The target is the quinol monooxygenase YgiN from Granulicella.

Target sequence: MAFFGGGEKVQVVAEIHARTGCKEAVRAMLTALVVPSRKENGCKQYHLHEDTKNPGSFDTCEEWASEALLEEHLGRAKQTLEQAEPLLDGDLKLVVLKLLV

Starting nanobody, numbered sequentially along the chain: QVQLQESGGGLVQAGGSLRLSCAASGTIFKIPFEGWYRQAPGKEREFVATIFEDGKTSYADSVKGRFTISRDNAKNTVYLQMNSLKPEDTAVYYCAVFALSEGLLFYWGQGTQVTVSS

Predicted complex (target, then binder):
């Protein structure tokens, strides 16, 4: 008996930008969050990238088992990002996506 | 819970030195990085210095060669040695620690005033 509740998988792209002088600290913070995020319930994929033309600009590419599990992750991540706001240039930008192909 | 206590601020003449300390207390399993930031009146909080878990350091251009960040892991204390102080270094200095406690969280101290007179 297989109950696959929790809706469809969702994909996420998030953009995070470091303030001048803060790129090494932000890189370290985001890097340290990768393994704990991958261990969270519902995390199917979590990759961190840095823009090769704009050091200090970062993207995550994520997959979560459901929107509800993504929301749980975002709730946990929000506290850390709010406290890190003095290191960040602007707000985190996040797009929730559906895989087409 | 992690609590941070800064100390070592005060009034000093230009060209003088101060050493700031920031002691972290509470249950801490790991500190990927920690550092110092400062905020002058009417300005946004700005980066001063960071020390990473592997011992590497990074400094704002305005303080390179004058400030040194260091850490005593046994005491969970980070230091900022500030030499050749200038009036433009006047600010409230905040320590910040990114630490694994109940989760990976960013913690800020309450700040310590540094005033450099000409």
């Amino acid at each position: 008996m297989a109950f696959f509740g929790g809706g469809e998988k969702v994909q996420v792209v998030a953009e995070i930008h470091a303030r001048t002088g803060c790129k090494e600290a932000v890189r370290a913070m985001l890097t340290a969050l990768v393994v704990p995020s991958r261990k969270e319930n519902g995390c199917k994929q979590y990759h961190l990238h840095e823009d090769t033309k704009n050091p200090g600009s970062f993207d995550t590419c994520e997959e979560w088992a459901s929107e509800a599990l993504l929301e749980e992750h975002l709730g946990r991540a929000k506290q850390t990002l709010e406290q890190a706001e003095p290191l960040l240039d602007g707000d985190l930008k996040l797009v929730v996506l559906k895989l087409l192909v | 819970q992690v609590q941070l206590q800064e100390s070592g601020g005060g009034l000093v003449q230009a060209g003088g030195s101060l050493r700031l300390s920031c002691a972290a207390s509470g249950t801490i399993f790991k500190i990927p990085f920690e550092g110092w930031y400062r905020q002058a009146p009417g300005k946004e909080r700005e980066f001063v210095a960071t020390i990473f878990e592997d011992g590497k350091t990074s400094y704002a251009d305005s303080v390179k060669g004058r400030f040194t960040i260091s850490r005593d892991n046994a005491k969970n204390t980070v230091y900022l040695q500030m030499n050749s102080l200038k009036p433009e270094d006047t600010a409230v200095y905040y320590c910040a620690v990114f630490a694994l406690s109940e989760g990976l969280l960013f913690y800020w101290g309450q700040g310590t005033q540094v005033t450099v007179s000409s």

However plausible they look, all structures and binding effects here are computed predictions, not measurements.

## Design 1

Quick sanity check on P32I: predicted gain, loss, or wash?

Result: A predicted gain. In the binder's CDR1, Pro32 rests against target Ala32 alone. Ile32 keeps that contact and also reaches target Ala28, while binder Phe106 picks up target Met29. Alanines leave room on a helix surface, and the branched hydrocarbon of isoleucine probably covers it more fully. This design becomes the running best.

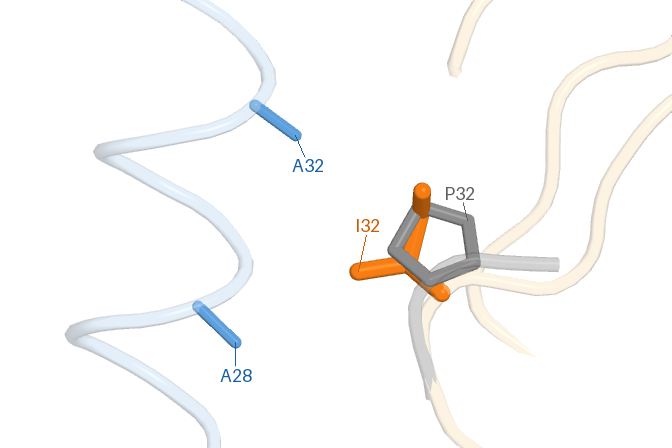
P32I beside target Ala28 and Ala32, with the old side chain in gray, the new one in orange and the target's residues in blue. The close-ups each come from a single predicted structure, whose polar contacts are dashed; only those that persist from model to model count as bonds in the text.

## Design 2

Do I32V, F52P, F98Q and F106E together affect how the binder is predicted to bind?

Result: They seem to: predicted binding weakens greatly. The pose shifts, binder Val32 loses target Ala28, and Pro52 in CDR2 loses target Glu24 and Ala25. In CDR3, Gln98 gives up target Leu33 and bonds to the backbone of target Thr80. Binder Glu106 leaves target Met29, Ala84 and Leu87, making backbone hydrogen bonds but sitting near the like charge of target Glu82. The new polar contacts apparently cannot repay the lost packing. Design 1 stays.

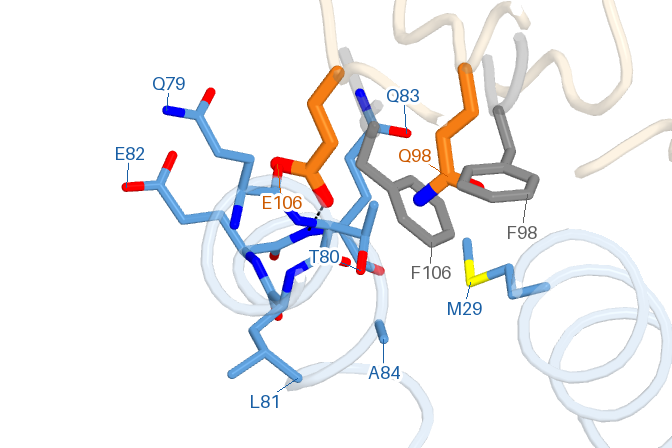
F106E and F98Q with target Met29 and the stretch from Gln79 to Ala84.

## Design 3

Would the F33G variant be expected to bind better or worse than the running best?

Result: Much worse in the prediction. Phe33 in the binder's CDR1 lies against target Ala25, Ala28, Met29 and Leu87, bridging two helices. With glycine there, no reliable binding arrangement emerges. Removing the ring probably empties a central hydrophobic site and may also loosen the loop. Phe33 is kept.

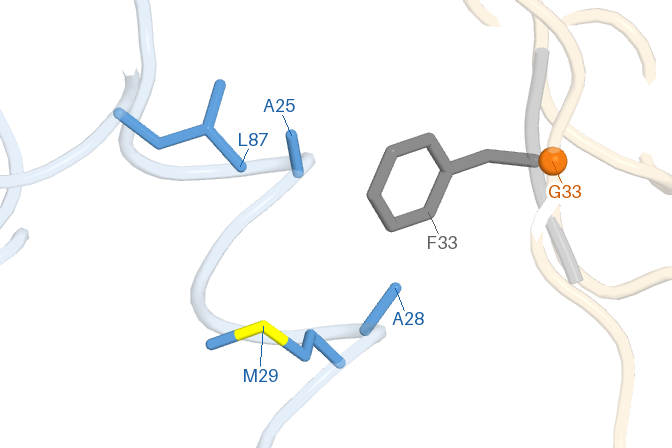
F33G laid out with target Ala25, Ala28, Met29 and Leu87.

## Design 4

How do S58E, F98A, G103W and L104V compute as a set: gain, loss, or wash?

Result: A computed gain. Gly103 in the binder's CDR3 has no lasting contact, whereas Trp103 lies against target Leu33, Pro36, Glu40, Arg76 and Ala77, with hydrogen bonds to Thr80 and the Arg76 backbone. Tryptophan's broad ring and hydrogen-bond donor suit such a mixed surface. Binder Val104 retains leucine's contacts with target Ala32 and Leu33 and its backbone bond to Thr80, and now packs on Thr80 too.

There are apparent costs. Binder Ala98 gives up target Met29 and Leu33, and Glu58 in CDR2 meets the like charge of target Glu24. Trp103 is the likeliest source of the gain, though it is not tested alone. All four edits carry forward.

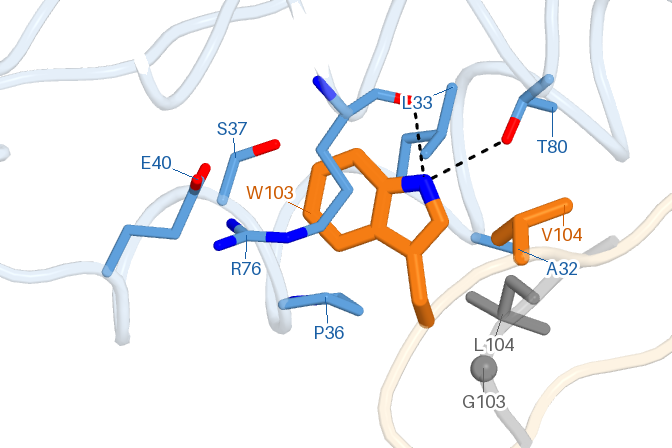
G103W and L104V among target Ala32, Leu33, Pro36, Ser37, Glu40, Arg76 and Thr80.

## Design 5

You are weighing a variant with I31V, E34T, F52L and K56T. Is it predicted to bind better or worse than the running best?

Result: Better; predicted binding improves. Binder positions 31 and 34 make no lasting target contact before or after. In CDR2, Leu52 covers target Glu24 and Ala25 as phenylalanine does, and Thr56 touches Glu24, which lysine does not. The binder's framework also resettles: Tyr37 gains target Pro86 and Phe47 gains target Leu87, while Glu44 loses its salt bridge to target Arg19 and Trp108 loses target Gln83 and Pro86.

The smaller side chains may let CDR2 sit more snugly, but the contacts single out no edit. This design is the new running best.

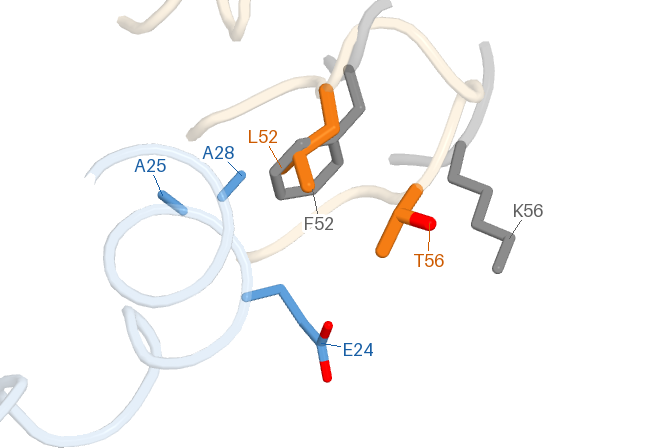
F52L and K56T next to target Glu24, Ala25 and Ala28.

## Design 6

Does F33W alter the modelled binding?

Result: It seems to: modelled binding weakens. Binder Trp33 keeps phenylalanine's contacts with target Ala25 and Leu87 and adds a hydrogen bond to the Ala25 backbone. However, binder Phe106 loses target Leu87, and binder Trp103 loses its bond to target Arg76. The larger ring may crowd its neighbours. Together with F33G, this suggests a site sized for phenylalanine, which stays.

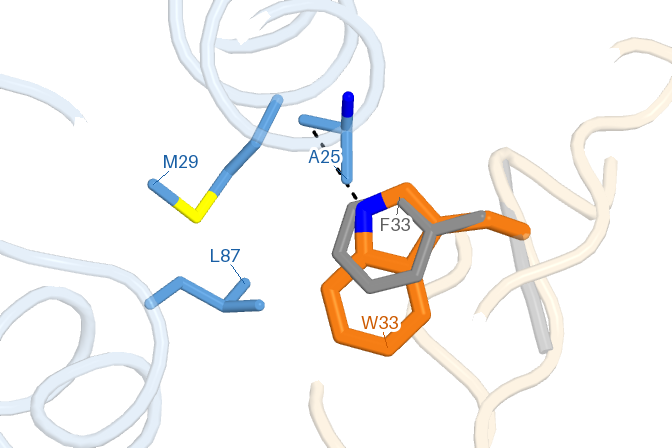
F33W with target Ala25, Met29 and Leu87.

## Design 7

Taken together, are I32Y, T50I, E58Q and L105F a predicted gain, loss, or wash?

Result: A large predicted loss. In the running best, binder Glu58 touches target Gly21, Cys22 and Glu24 and hydrogen-bonds to the backbone of Lys23, Glu24 and Ala25. These residues begin a helix, where exposed backbone NH groups welcome a negative charge. Neutral Gln58 keeps only the packing on Glu24.

Binder Tyr32 also loses target Ala28, while Ile50 stays on target Ala25 and Phe105 leans on target Gln79. Losing the helix cap is a plausible cause, though not an isolated one. Design 5 stays.

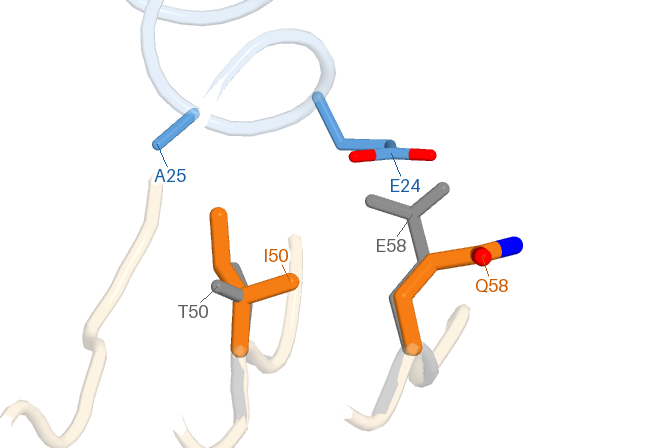
E58Q and T50I near target Glu24 and Ala25, with the old binder laid onto the new pose.

## Design 8

Should the E102V variant bind better or worse than the running best, going by the prediction?

Result: Neither; it is predicted to be about the same. Position 102 in the binder's CDR3 only grazes target Pro36, whether it holds glutamate or valine. Trading charge for hydrocarbon probably matters little with so little surface buried. The edit is not kept.

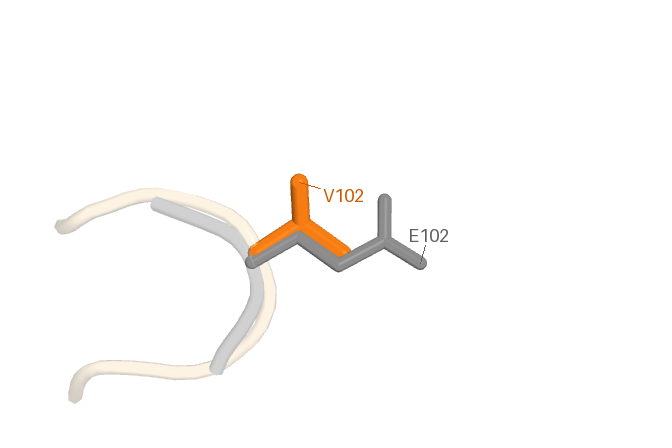
E102V, with no target residue close enough to be drawn.

## Design 9

Is any change in binding expected from T50L, L52Y, Y59H and F106M?

Result: Yes, predicted binding weakens sharply. Binder Leu50 still touches target Ala25, but Tyr52 only skims target Glu24, Ala25 and Ala28, and His59 loses tyrosine's faint contact with target Gly21. Binder Met106 retains phenylalanine's partners and adds a backbone bond to target Gln83. Larger residues at binder positions 50 and 52 may disturb the fit of CDR2, though the contacts do not fully explain so large a drop. Design 5 stays.

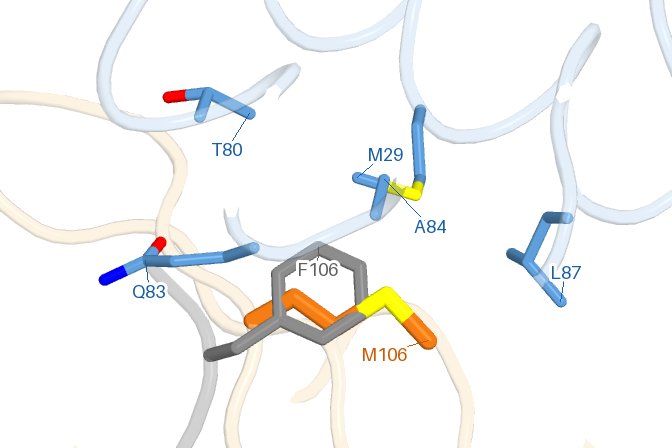
F106M with target Met29, Thr80, Gln83, Ala84 and Leu87.

## Design 10

What is the forecast for L52Y, Y59T, E102A and F106R: gain, loss, or wash?

Result: A heavy predicted loss. The binder adopts a different pose. Its Tyr52 moves from target Glu24 and Ala25 to Lys78, Thr59 makes no lasting contact, and Ala102 brushes target Leu94. Binder Arg106 leaves the largely nonpolar patch around target Met29, Ala84 and Leu87 for a salt bridge with target Glu85. That charge pair apparently does not make up for the original fit. None of the edits is kept.

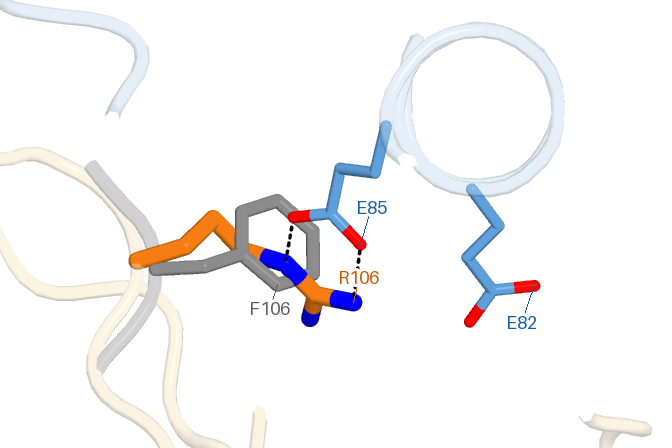
F106R near target Glu82 and Glu85, with the old binder laid onto the new pose.

## Design 11

Suppose you could order a variant with T50D, L52E, T56M and F106G. Would it be expected to bind better or worse than the running best?

Result: Far worse by prediction. No dependable pose is found, so the new contacts are unknown. Binder Thr50, Leu52 and Thr56 normally cover target Glu24 and Ala25, and two added acids would face that glutamate. Gly106 also removes the binder's ring from target Met29 and Leu87. Repulsion and lost packing could both contribute. Design 5 stays.

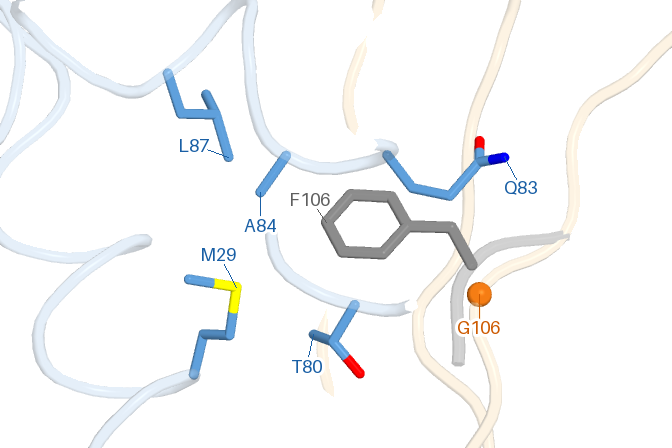
F106G with target Met29, Thr80, Gln83, Ala84 and Leu87, the variant laid onto the earlier design's pose.

## Design 12

Do E102D, W103F, L105K and F106A make a difference to computed binding?

Result: They seem to: computed binding falls steeply. Again the binder finds no convincing placement. Its positions 102 and 105 have little contact to lose, but Phe103 lacks the ring NH that lets tryptophan donate a hydrogen bond near target Arg76 and Thr80, and Ala106 offers little to pack. Shrinking both aromatics probably undermines CDR3's hold. The edits are dropped.

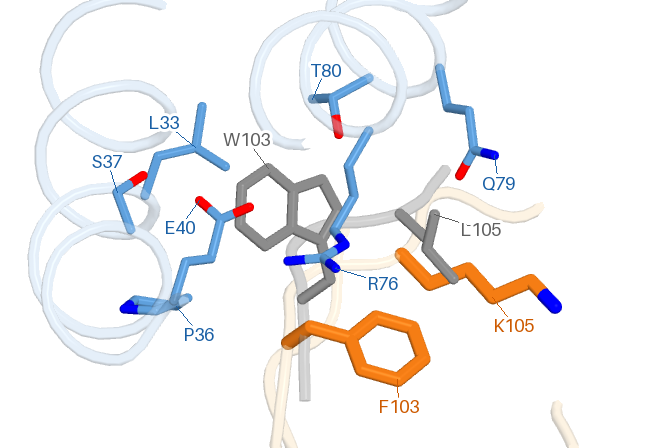
W103F and L105K with target Leu33, Pro36, Glu40, Arg76, Gln79 and Thr80, the variant laid onto the earlier design's pose.

## Design 13

A quick check on L105W: modelled gain, loss, or wash?

Result: A wash in the model. Binder Leu105 hardly reaches target Gln79. Tryptophan packs against it, while binder Trp103 loses its bond to the backbone of target Arg76. These changes may cancel, or both may be minor. Leu105 is kept.

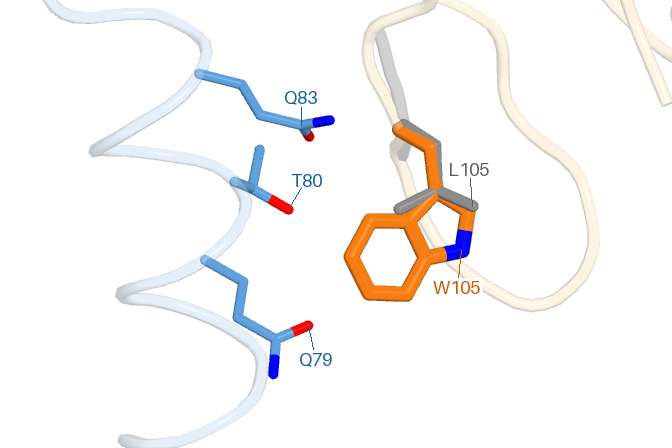
L105W beside target Gln79, Thr80 and Gln83.

## Design 14

Is the F106T variant predicted to bind better or worse than the running best?

Result: Neither; predicted binding is about the same. Binder Thr106 gives up target Met29, Ala84 and Leu87, but stays on target Gln83 and forms a backbone hydrogen bond with it. Binder Leu105 also settles onto target Gln79, and these additions may offset the lost packing. The ring is thus dispensable here, so its removal alone need not explain the earlier drops involving position 106. Design 5 stays.

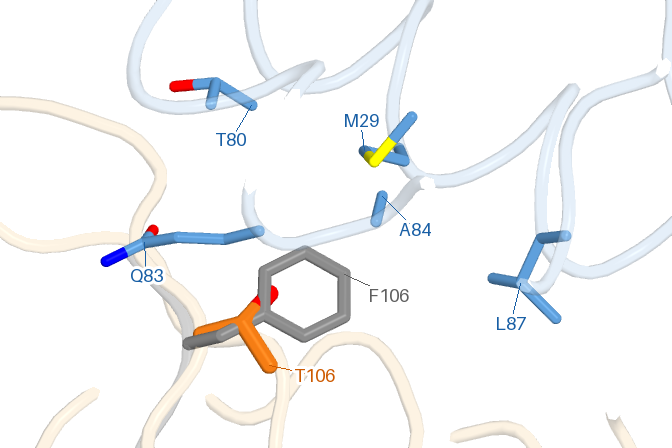
F106T with target Met29, Thr80, Gln83, Ala84 and Leu87.

## Design 15

Do F33Q, T50P, E58Q and E102W affect the predicted binding?

Result: They appear to: predicted binding is much weaker. Binder Gln33 leaves target Ala25 and Leu87 for Ala28, bonding to its backbone, and binder Pro50 also slides from Ala25 to Ala28. Binder Gln58 loses the helix-capping bonds and only brushes target Arg27. Binder Trp102 gains target Arg76, but that probably cannot replace both a hydrophobic anchor and a polar one. Nothing carries forward.

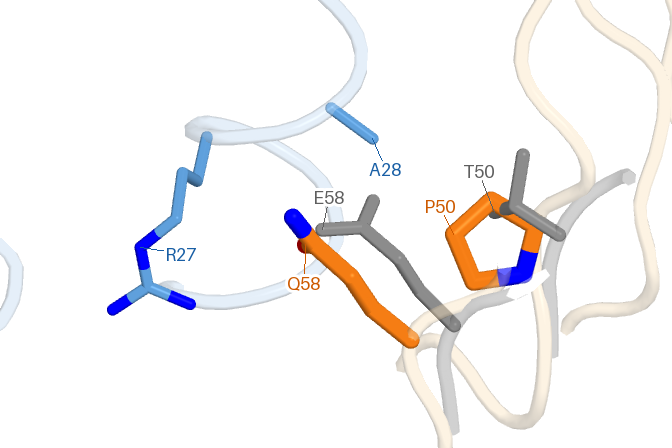
E58Q and T50P near target Arg27 and Ala28, with the old binder laid onto the new pose.

## Design 16

Does L100V come out as a predicted gain, loss, or wash?

Result: A predicted wash. Leucine and valine at this position in the binder's CDR3 both make only glancing contact with target Ala32 and Pro36. A shorter side chain presumably has little to lose at the rim. Leu100 is kept.

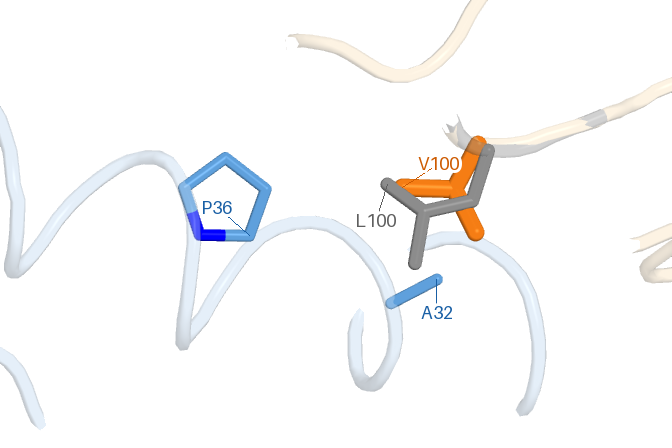
L100V near target Ala32 and Pro36.

## Design 17

Consider a variant with I32F, F33L, T50I and F106N. Is its expected binding better or worse than that of the running best?

Result: Worse; expected binding drops a long way. Binder Phe32 trades target Ala28 for Met29, and binder Leu33 leaves target Ala25 and Leu87 for Met29 as well. Binder Ile50 stays on target Ala25. Binder Asn106 abandons the nonpolar patch and hydrogen-bonds to target Thr80 and Gln83, while binder Trp103 loses target Leu33. As in Design 2, extra hydrogen bonds seem a poor exchange for disrupted packing. Design 5 stays.

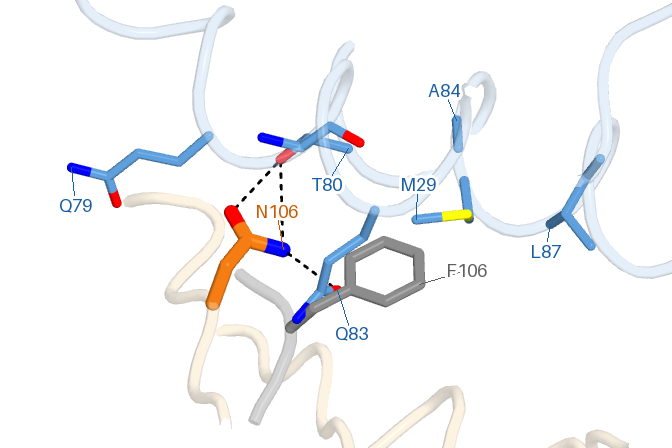
F106N with target Met29, Gln79, Thr80, Gln83, Ala84 and Leu87.

## Design 18

Do E58D, Y59E, L100M and W103F change how the binder is modelled to bind?

Result: They seem to: modelled binding weakens greatly. Binder Asp58 keeps most of the helix cap, losing the bond to target Lys23. Binder Glu59 still only grazes target Gly21, and binder Met100 packs on target Pro36. The biggest change is at binder Phe103, which merely skims target Arg76 and Thr80 and loses tryptophan's hydrogen bonds and broad packing. That is the likeliest cause, though the other edits may contribute. The running best is unchanged.

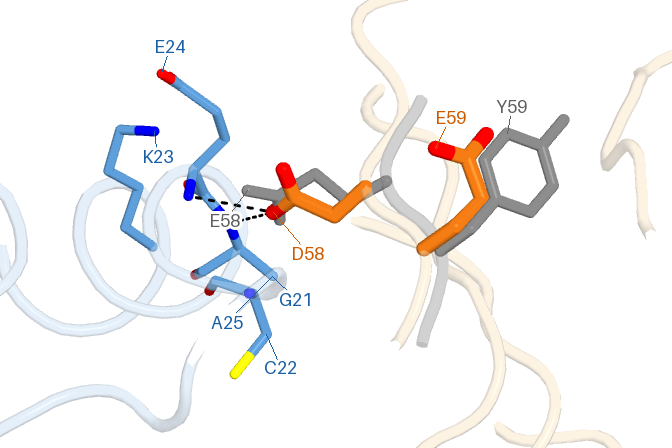
E58D and Y59E by target Gly21, Cys22, Lys23, Glu24 and Ala25.

## What the predictions favor

The overall best is Design 5, predicted to bind far better than the starting nanobody, with a confidently modelled interface. It carries I31V, P32I, E34T, F52L, K56T, S58E, F98A, G103W and L104V.

Final sequence: QVQLQESGGGLVQAGGSLRLSCAASGTIFKVIFTGWYRQAPGKEREFVATILEDGTTEYADSVKGRFTISRDNAKNTVYLQMNSLKPEDTAVYYCAVAALSEWVLFYWGQGTQVTVSS

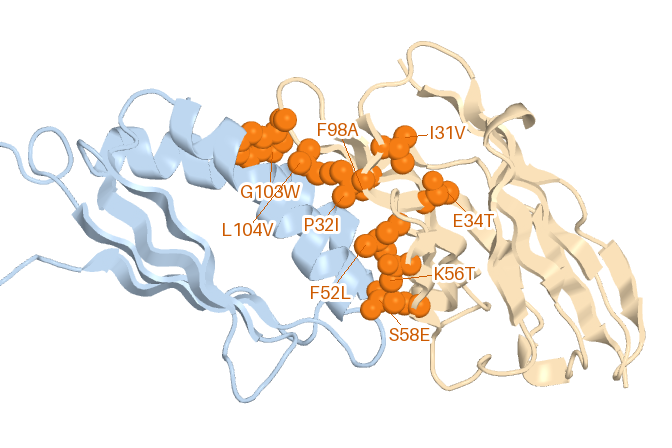
The whole final complex, with the target in pale blue, the binder in pale orange and the side chains that differ from the start as orange spheres.

The predictions favor well-fitted hydrophobic side chains against the target's helices. Single edits support isoleucine over proline at binder position 32, covering target Ala28 and Ala32, and phenylalanine at binder position 33, between target Ala25 and Leu87. The binder's framework residues Tyr37, Arg45 and Phe47 extend the cover around target Pro86 and Leu87.

Grouped edits point, less certainly, to two more anchors: binder Trp103, reaching from target Leu33 and Pro36 to Arg76 and Thr80 with Val104 alongside, and binder Glu58, capping the helix at target Lys23 to Ala25. They also favor modest, uncharged residues at binder positions 50, 52 and 56. Binder position 106 accepts phenylalanine or threonine, and the single edits at rim positions 100, 102 and 105 make little predicted difference.

The predictions argue against removing or enlarging the ring of binder Phe33, shrinking Trp103, neutralizing Glu58, adding bulk or more acid at binder positions 50 and 52, and trading broad nonpolar packing for scattered hydrogen bonds or a salt bridge.